Substitutions in a minibinder against a Bacillaceae transcriptional regulator

Target, a transcriptional regulator from Bacillaceae (possibly one domain of it): MAAATQLKKATFKHVEAELYAYPDTKREINKLRQQIMNGTNDDENVGAGRNSYRTPSRPTEQIATRLMTNKFLRNLEEVAYAIDTVYNSLDPTRQKIIKMRYWSGRQSASWERIAMECNLSERSVYNYRKEIIGAIAEKIGWR

Starting minibinder: MSRRRRRRRRRARRAFKADLRPVLKLADRFFSSSSDSSSSDHSSMYDQIKTGYRPMKALFDIEDISDDDIERASRVIRIFRRRISRFMSSE

Folding the sequences together gives this model.
Amino acid sequence: MAAATQLKKATFKHVEAELYAYPDTKREINKLRQQIMNGTNDDENVGAGRNSYRTPSRPTEQIATRLMTNKFLRNLEEVAYAIDTVYNSLDPTRQKIIKMRYWSGRQSASWERIAMECNLSERSVYNYRKEIIGAIAEKIGWR
Amino acid sequence: MSRRRRRRRRRARRAFKADLRPVLKLADRFFSSSSDSSSSDHSSMYDQIKTGYRPMKALFDIEDISDDDIERASRVIRIFRRRISRFMSSE
């Protein structure tokens, strides 16, 4: 049974931090995509008919910048995709828990208030939290 | 190149390296805390940091990094610092 794997405490905390940061992550993805689009326009070797034999003026800097940007963007997209996929698969009550706790900014509700607003016991809310974090971790591949 | 232009470039490079140095330190701490894990325990965040670390360190060693490359790299570095800081400092 692979779906009920116990998470390390540190992994749980890391997934929860990414859940809190999800709106920021979406903005970061948009910014990095724009940077890649502008980099493509600045890249003399991309299929715009440019002469590649004349273009590499700073190969080490270009390689480092591109590698960092591409790997980082793919990682952010993977995390955001996992959160988005899990969130959209959830029933409205679990979606409300996520919105109240993680995506309300300075108005983040306590677990006690979430239980009251959702007509749930605090134990049920903790169980849902564990399930949500576990599902996201499984989609990302964190253990 | 004029004296003013050279001075402005040196200042910009110093500011860039001052921003990058803490990120490299955070990455070093992350690798130290994760080096005891087996290879099967690696997360995608670990792989991103590991793959990005060497290019980021290479940027630190470049004496004549261009203003355009500083701008491109600085956005990635700021986002990376924020995420590592959250990752390393979460309770």

All structures here are models, and the effects on binding are computed estimates that no experiment has checked.

1. Q: The starting design has no reliable pose on the target, so neither its loop residue Asp41 nor Arg75 in helix 3 has definable contacts. What do D41Q and R75Y do together?

A: The pair is predicted to be damaging. The binder still lacks a dependable pose, leaving no contacts to explain the decline, and the start remains the working design.

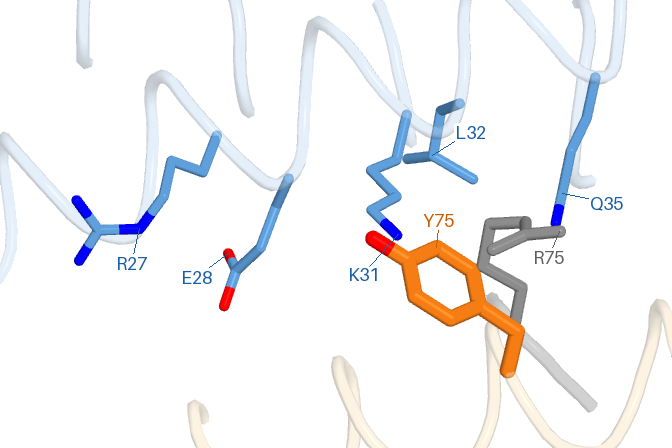
R75Y near target Glu28, Lys31, Leu32 and Gln35, with the old side chain gray, the new one orange and target residues blue. The close-ups each come from a single predicted structure, whose polar contacts are dashed; the discussion ignores those that don't recur across predictions.

2. Q: Binder Ile79, in helix 3, also has no established partners. How does I79L fare?

A: This substitution is predicted to be damaging and is dropped. Leucine moves the side chain's branch point, but with the pose still uncertain, the reason is unclear.

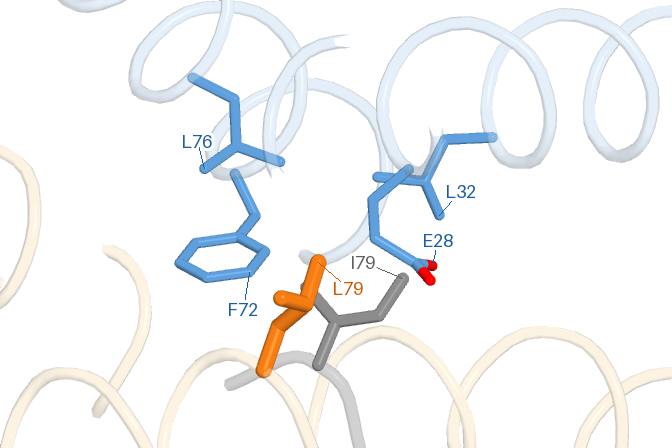
I79L with target Glu28, Leu32, Phe72 and Leu76.

3. Q: F87Y adds a hydroxyl to binder Phe87, late in helix 3 and likewise without known contacts. What follows?

A: The mutant is predicted to be advantageous and becomes the working design. A credible pose appears, with Tyr87 against target His14 and Glu18 and hydrogen-bonded to the latter. A ring with a polar tip plausibly suits this polar patch.

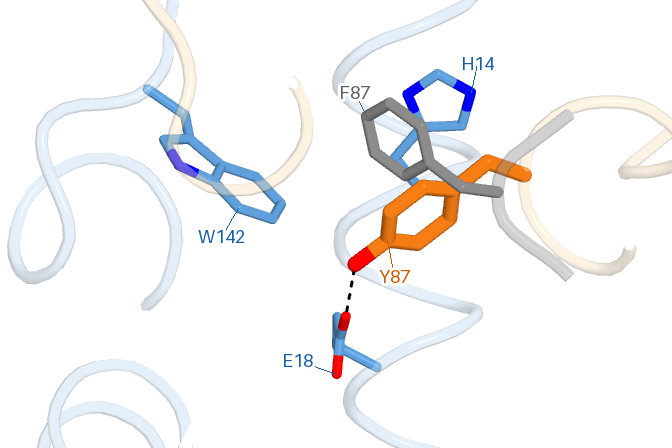
F87Y with target His14, Glu18 and Trp142.

4. Q: Binder Arg86, in helix 3, rests against target Ala21. What is the effect of R86D?

A: It is predicted to be severely damaging, so Arg86 stays. The pose becomes unreliable again. Aspartate probably loses the long chain's packing while bringing negative charge toward a target helix that carries Glu18, Asp24 and Glu28.

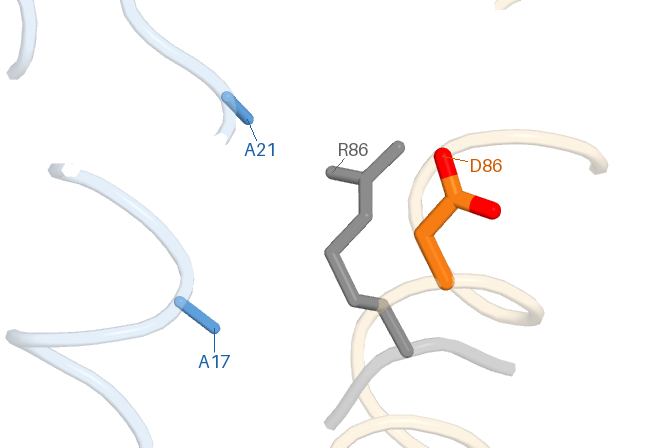
R86D with target Ala17 and Ala21.

5. Q: Binder Ser44, in helix 2, touches target Trp142 and hydrogen-bonds to it. How does S44M compare?

A: The substitution is predicted to be tolerated, without a gain, and is not kept. Met44 lies against target Gly141 and Trp142, so extra packing may offset the lost hydrogen bond.

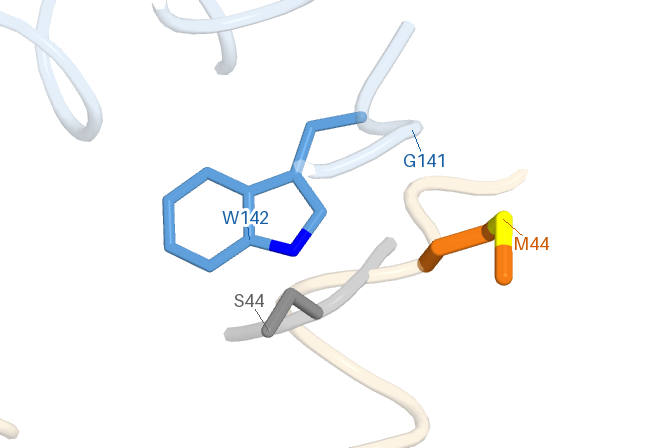
S44M with target Gly141 and Trp142, the old binder superposed on the new pose.

6. Q: In binder helix 3, Asp69 contacts target Thr65, while Ser89 has no consistent partner. What comes of D69N with S89A?

A: Together they are predicted to be advantageous, and both enter the working design. Asn69 contacts and hydrogen-bonds to target Glu61, which binder Leu59 and Ser66 now also engage. Ala89 makes no lasting contact, and binder Tyr87 loses target Glu18. Removing a negative charge near Glu61 is a plausible explanation, though neither substitution is tested alone.

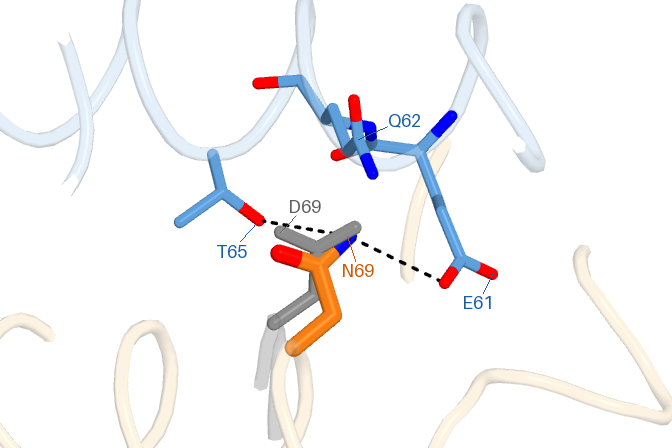
D69N with target Glu61, Gln62 and Thr65.

7. Q: Binder Ala58, in helix 2, only grazes target Ala64. What does A58I do?

A: This mutant is predicted to be advantageous and is carried forward. Ile58 sits firmly against target Ala64, suggesting that the small alanine leaves room for a larger nonpolar partner. Elsewhere, binder Arg83 gains a hydrogen bond to target Thr25.

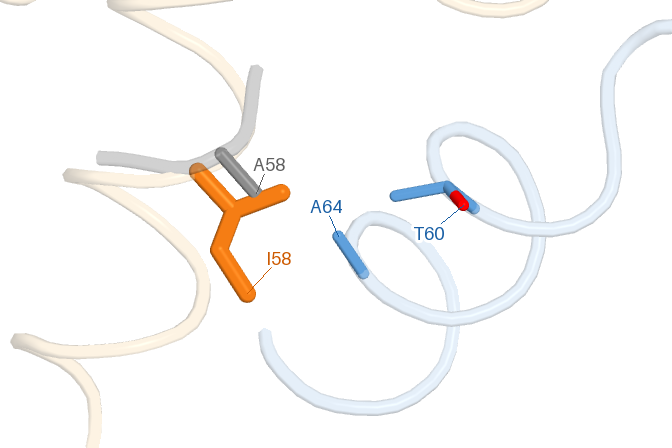
A58I with target Thr60 and Ala64.

8. Q: Binder Arg82, in helix 3, forms a salt bridge with target Glu28. What happens with R82K?

A: The exchange is predicted to be neutral, and the working design keeps arginine. Lys82 preserves the bridge, so either positive side chain appears to serve.

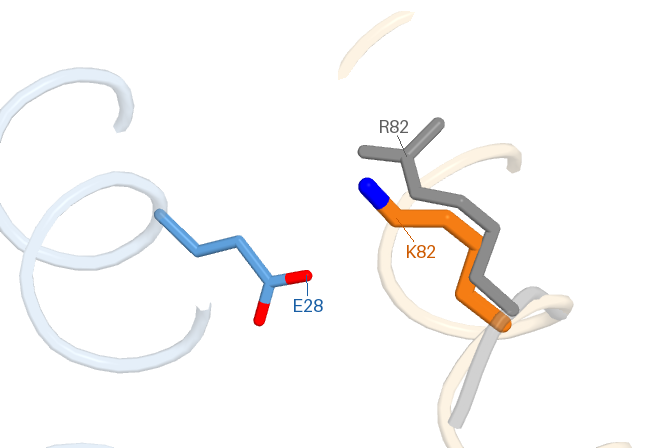
R82K with target Glu28.

9. Q: Binder Pro55, in helix 2, lies against target Ala64, Leu67 and Met68. How does P55G fare?

A: It is predicted to be tolerated, but brings no benefit and is not adopted. Gly55 merely brushes target Ala64 and Met68. New contacts elsewhere, including binder Ser43 and Met45 with target Trp142, may compensate for the lost packing.

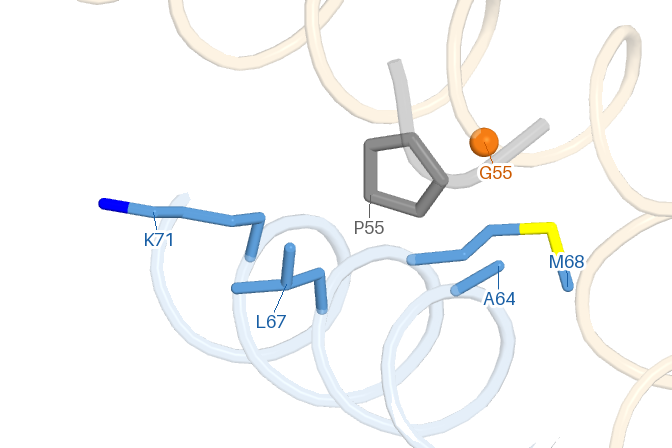
P55G with target Ala64, Leu67, Met68 and Lys71.

10. Q: Binder Gly52, in helix 2, has no persistent contact with the target. What is the result of G52L?

A: The substitution is predicted to be strongly advantageous and joins the working design. Leu52 nestles against target Met68, Lys71 and Phe72. It likely covers a hydrophobic patch that glycine leaves open, and leucine also favors a helix more than glycine does. In addition, binder Gln48 hydrogen-bonds to target Asn75, and binder Arg86 forms a salt bridge with target Asp24.

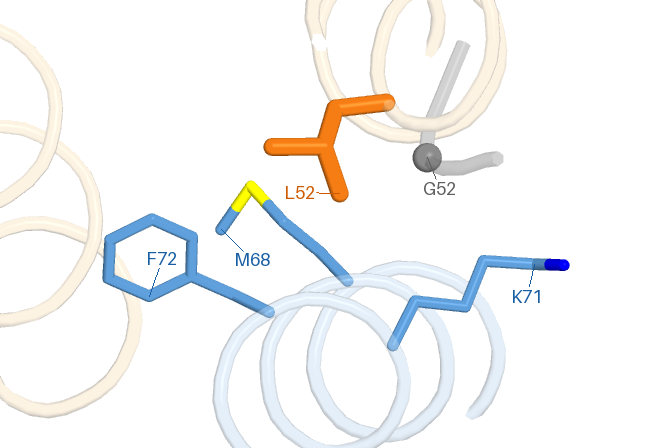
G52L with target Met68, Lys71 and Phe72.

11. Q: Binder Thr51, in helix 2, leans on target Lys71, and binder Met88, in helix 3, scarcely reaches target Lys13. What do T51E and M88L do together?

A: The pair is predicted to be tolerated, leaving the working design unchanged. Glu51 adds a salt bridge to target Lys71 and a hydrogen bond to target Asn75, while Leu88 stays marginal. Binder Gln48 loses its own bond to Asn75, which may cancel the gain.

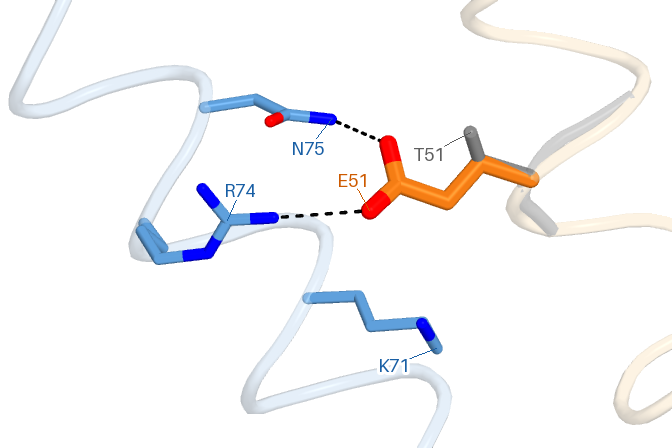
T51E with target Lys71, Arg74 and Asn75.

12. Q: Binder Val76, in helix 3, packs against target Met68, Thr69 and Phe72. How does V76T compare?

A: This mutant is predicted to be neutral and is set aside. Threonine, similar in shape, keeps all three partners and hydrogen-bonds to target Thr69, perhaps repaying the cost of burying a hydroxyl.

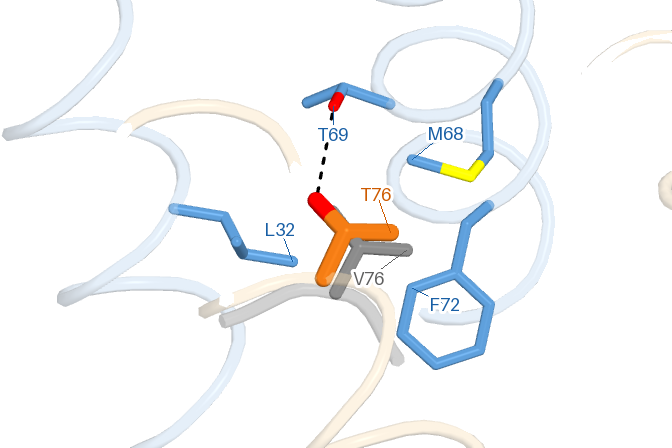
V76T with target Leu32, Met68, Thr69 and Phe72.

13. Q: Binder Met45, in helix 2, touches target His14, and binder Asp64, in a loop, meets target Arg58; both make backbone hydrogen bonds there. What follows from M45F with D64T?

A: The combination is predicted to be highly damaging and is discarded. Phe45 still touches target His14 but loses the hydrogen bond, whereas Thr64 keeps its bond. The binder also loses contacts from Gln48 to target Asn75 and from Leu59 to target Glu61. A rigid ring may fit poorly, or the negative charge near Arg58 may be missed; the two effects cannot be separated.

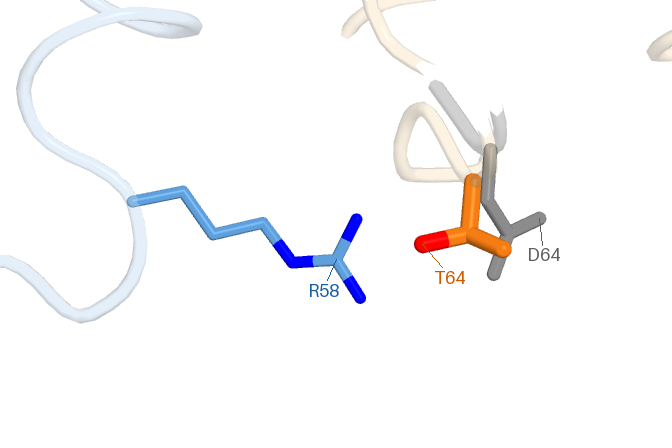
D64T with target Arg58.

14. Q: In the working design, binder Pro55 contacts target Ala64 and Met68. What does P55D do?

A: It is predicted to be very damaging, and proline is retained. Asp55 still touches target Met68 and forms a salt bridge with target Lys71, but the pose shifts and binder Leu52 loses Met68. Since glycine is tolerated here, the likely problem is a charge on a nonpolar surface rather than the loss of proline.

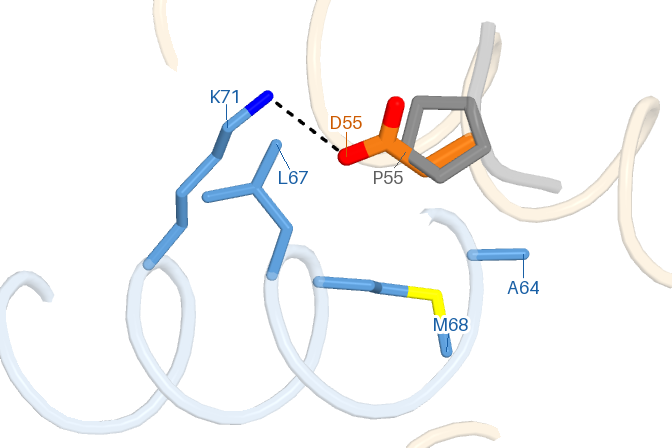
P55D with target Ala64, Leu67, Met68 and Lys71.

15. Q: Binder Arg75 now rests on target Leu32 and hydrogen-bonds to target Gln35. What is the effect of R75L?

A: The substitution is predicted to be tolerated, with no improvement, and is not kept. Leu75 packs against target Lys31 and Leu32, apparently making up for the hydrogen bond. The earlier tyrosine mutant says little about this site, since it includes a second substitution and has no reliable pose.

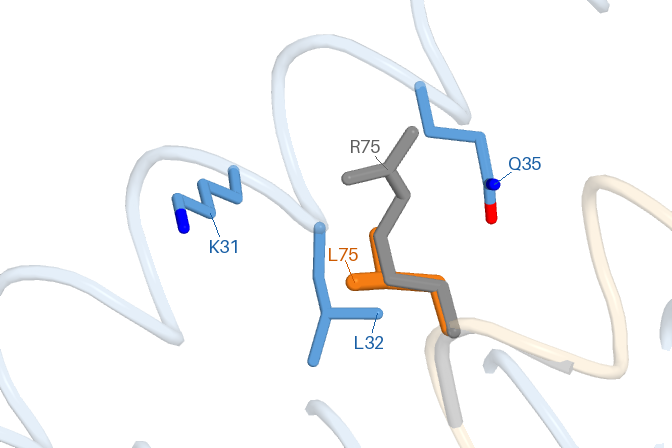
R75L with target Lys31, Leu32 and Gln35.

16. Q: Binder Leu59, in helix 2, spans target Glu61, Ala64 and Met68. How does L59V fare?

A: It is predicted to be severely damaging, so leucine stays. Val59 reaches only target Ala64, and the binder's Leu52 and Pro55 lose target Met68 and Ala64, respectively. The shorter side chain, branched near the backbone, probably unsettles the whole nonpolar cluster.

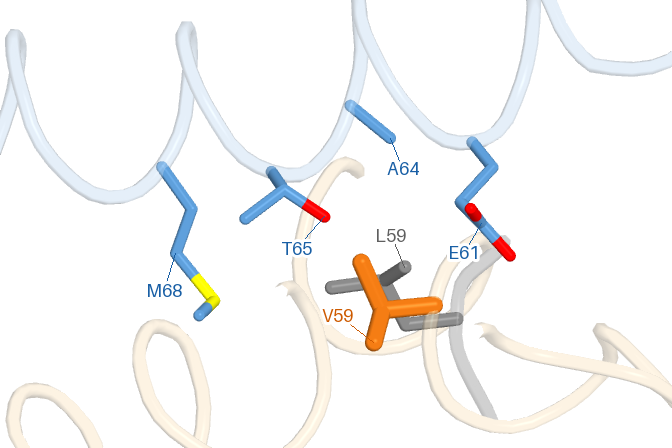
L59V with target Glu61, Ala64, Thr65 and Met68.

17. Q: Binder Leu59 has those same three partners, while binder Asn69 touches target Glu61 and Thr65 and hydrogen-bonds to Glu61. What comes of L59F with N69W?

A: This pair is predicted to be highly damaging and is rejected. No trustworthy pose remains. Two bulky rings may crowd the area around target Glu61, and tryptophan removes the asparagine's amide, but neither substitution can be blamed individually.

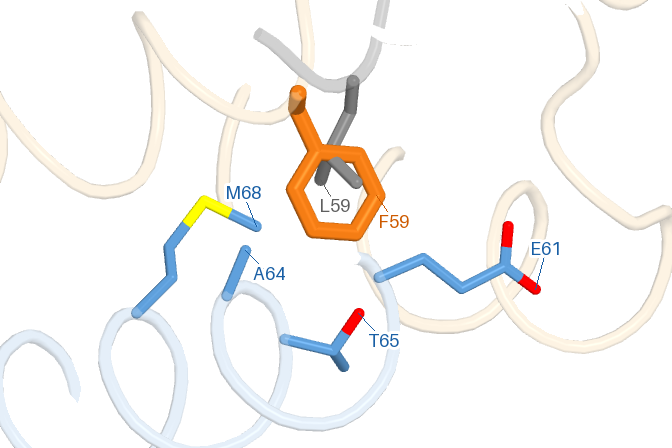
L59F with target Glu61, Ala64, Thr65 and Met68.

The best design overall is mutant 10, which carries G52L, A58I, D69N, F87Y and S89A. It has a confidently modeled interface and is predicted to bind far better than the start.

Final minibinder: MSRRRRRRRRRARRAFKADLRPVLKLADRFFSSSSDSSSSDHSSMYDQIKTLYRPMKILFDIEDISDDNIERASRVIRIFRRRISRYMASE

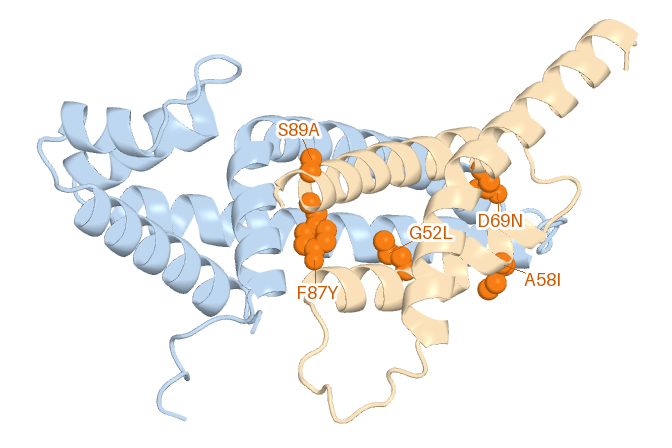
The final complex, with the target pale blue, the binder pale orange and side chains that differ from the start as orange spheres.

For this target, the predictions favor nonpolar coverage of its Ala64, Met68 and Phe72. Binder helix 2 supplies leucine at 52, isoleucine at 58 and leucine at 59. Helix 3 adds Val76, Ile77, Ile79 and Phe80 around target Met68 and Phe72.

Around that core, the models favor positive side chains at binder positions 82, 83 and 86, facing target Glu28, Glu18 and Asp24, respectively. They also favor tyrosine at 87, beside target Lys13 and His14, and, less certainly, a neutral amide at 69, beside target Glu61. Binder positions 44, 51, 75 and 76 accept some variation, with no predicted gain.

The predictions argue against aspartate at binder positions 55 or 86, shortening Leu59 to valine, placing aromatic rings at both 59 and 69, and combining M45F with D64T. An added salt bridge or hydrogen bond does not by itself ensure better predicted binding, especially if the nonpolar packing is disturbed.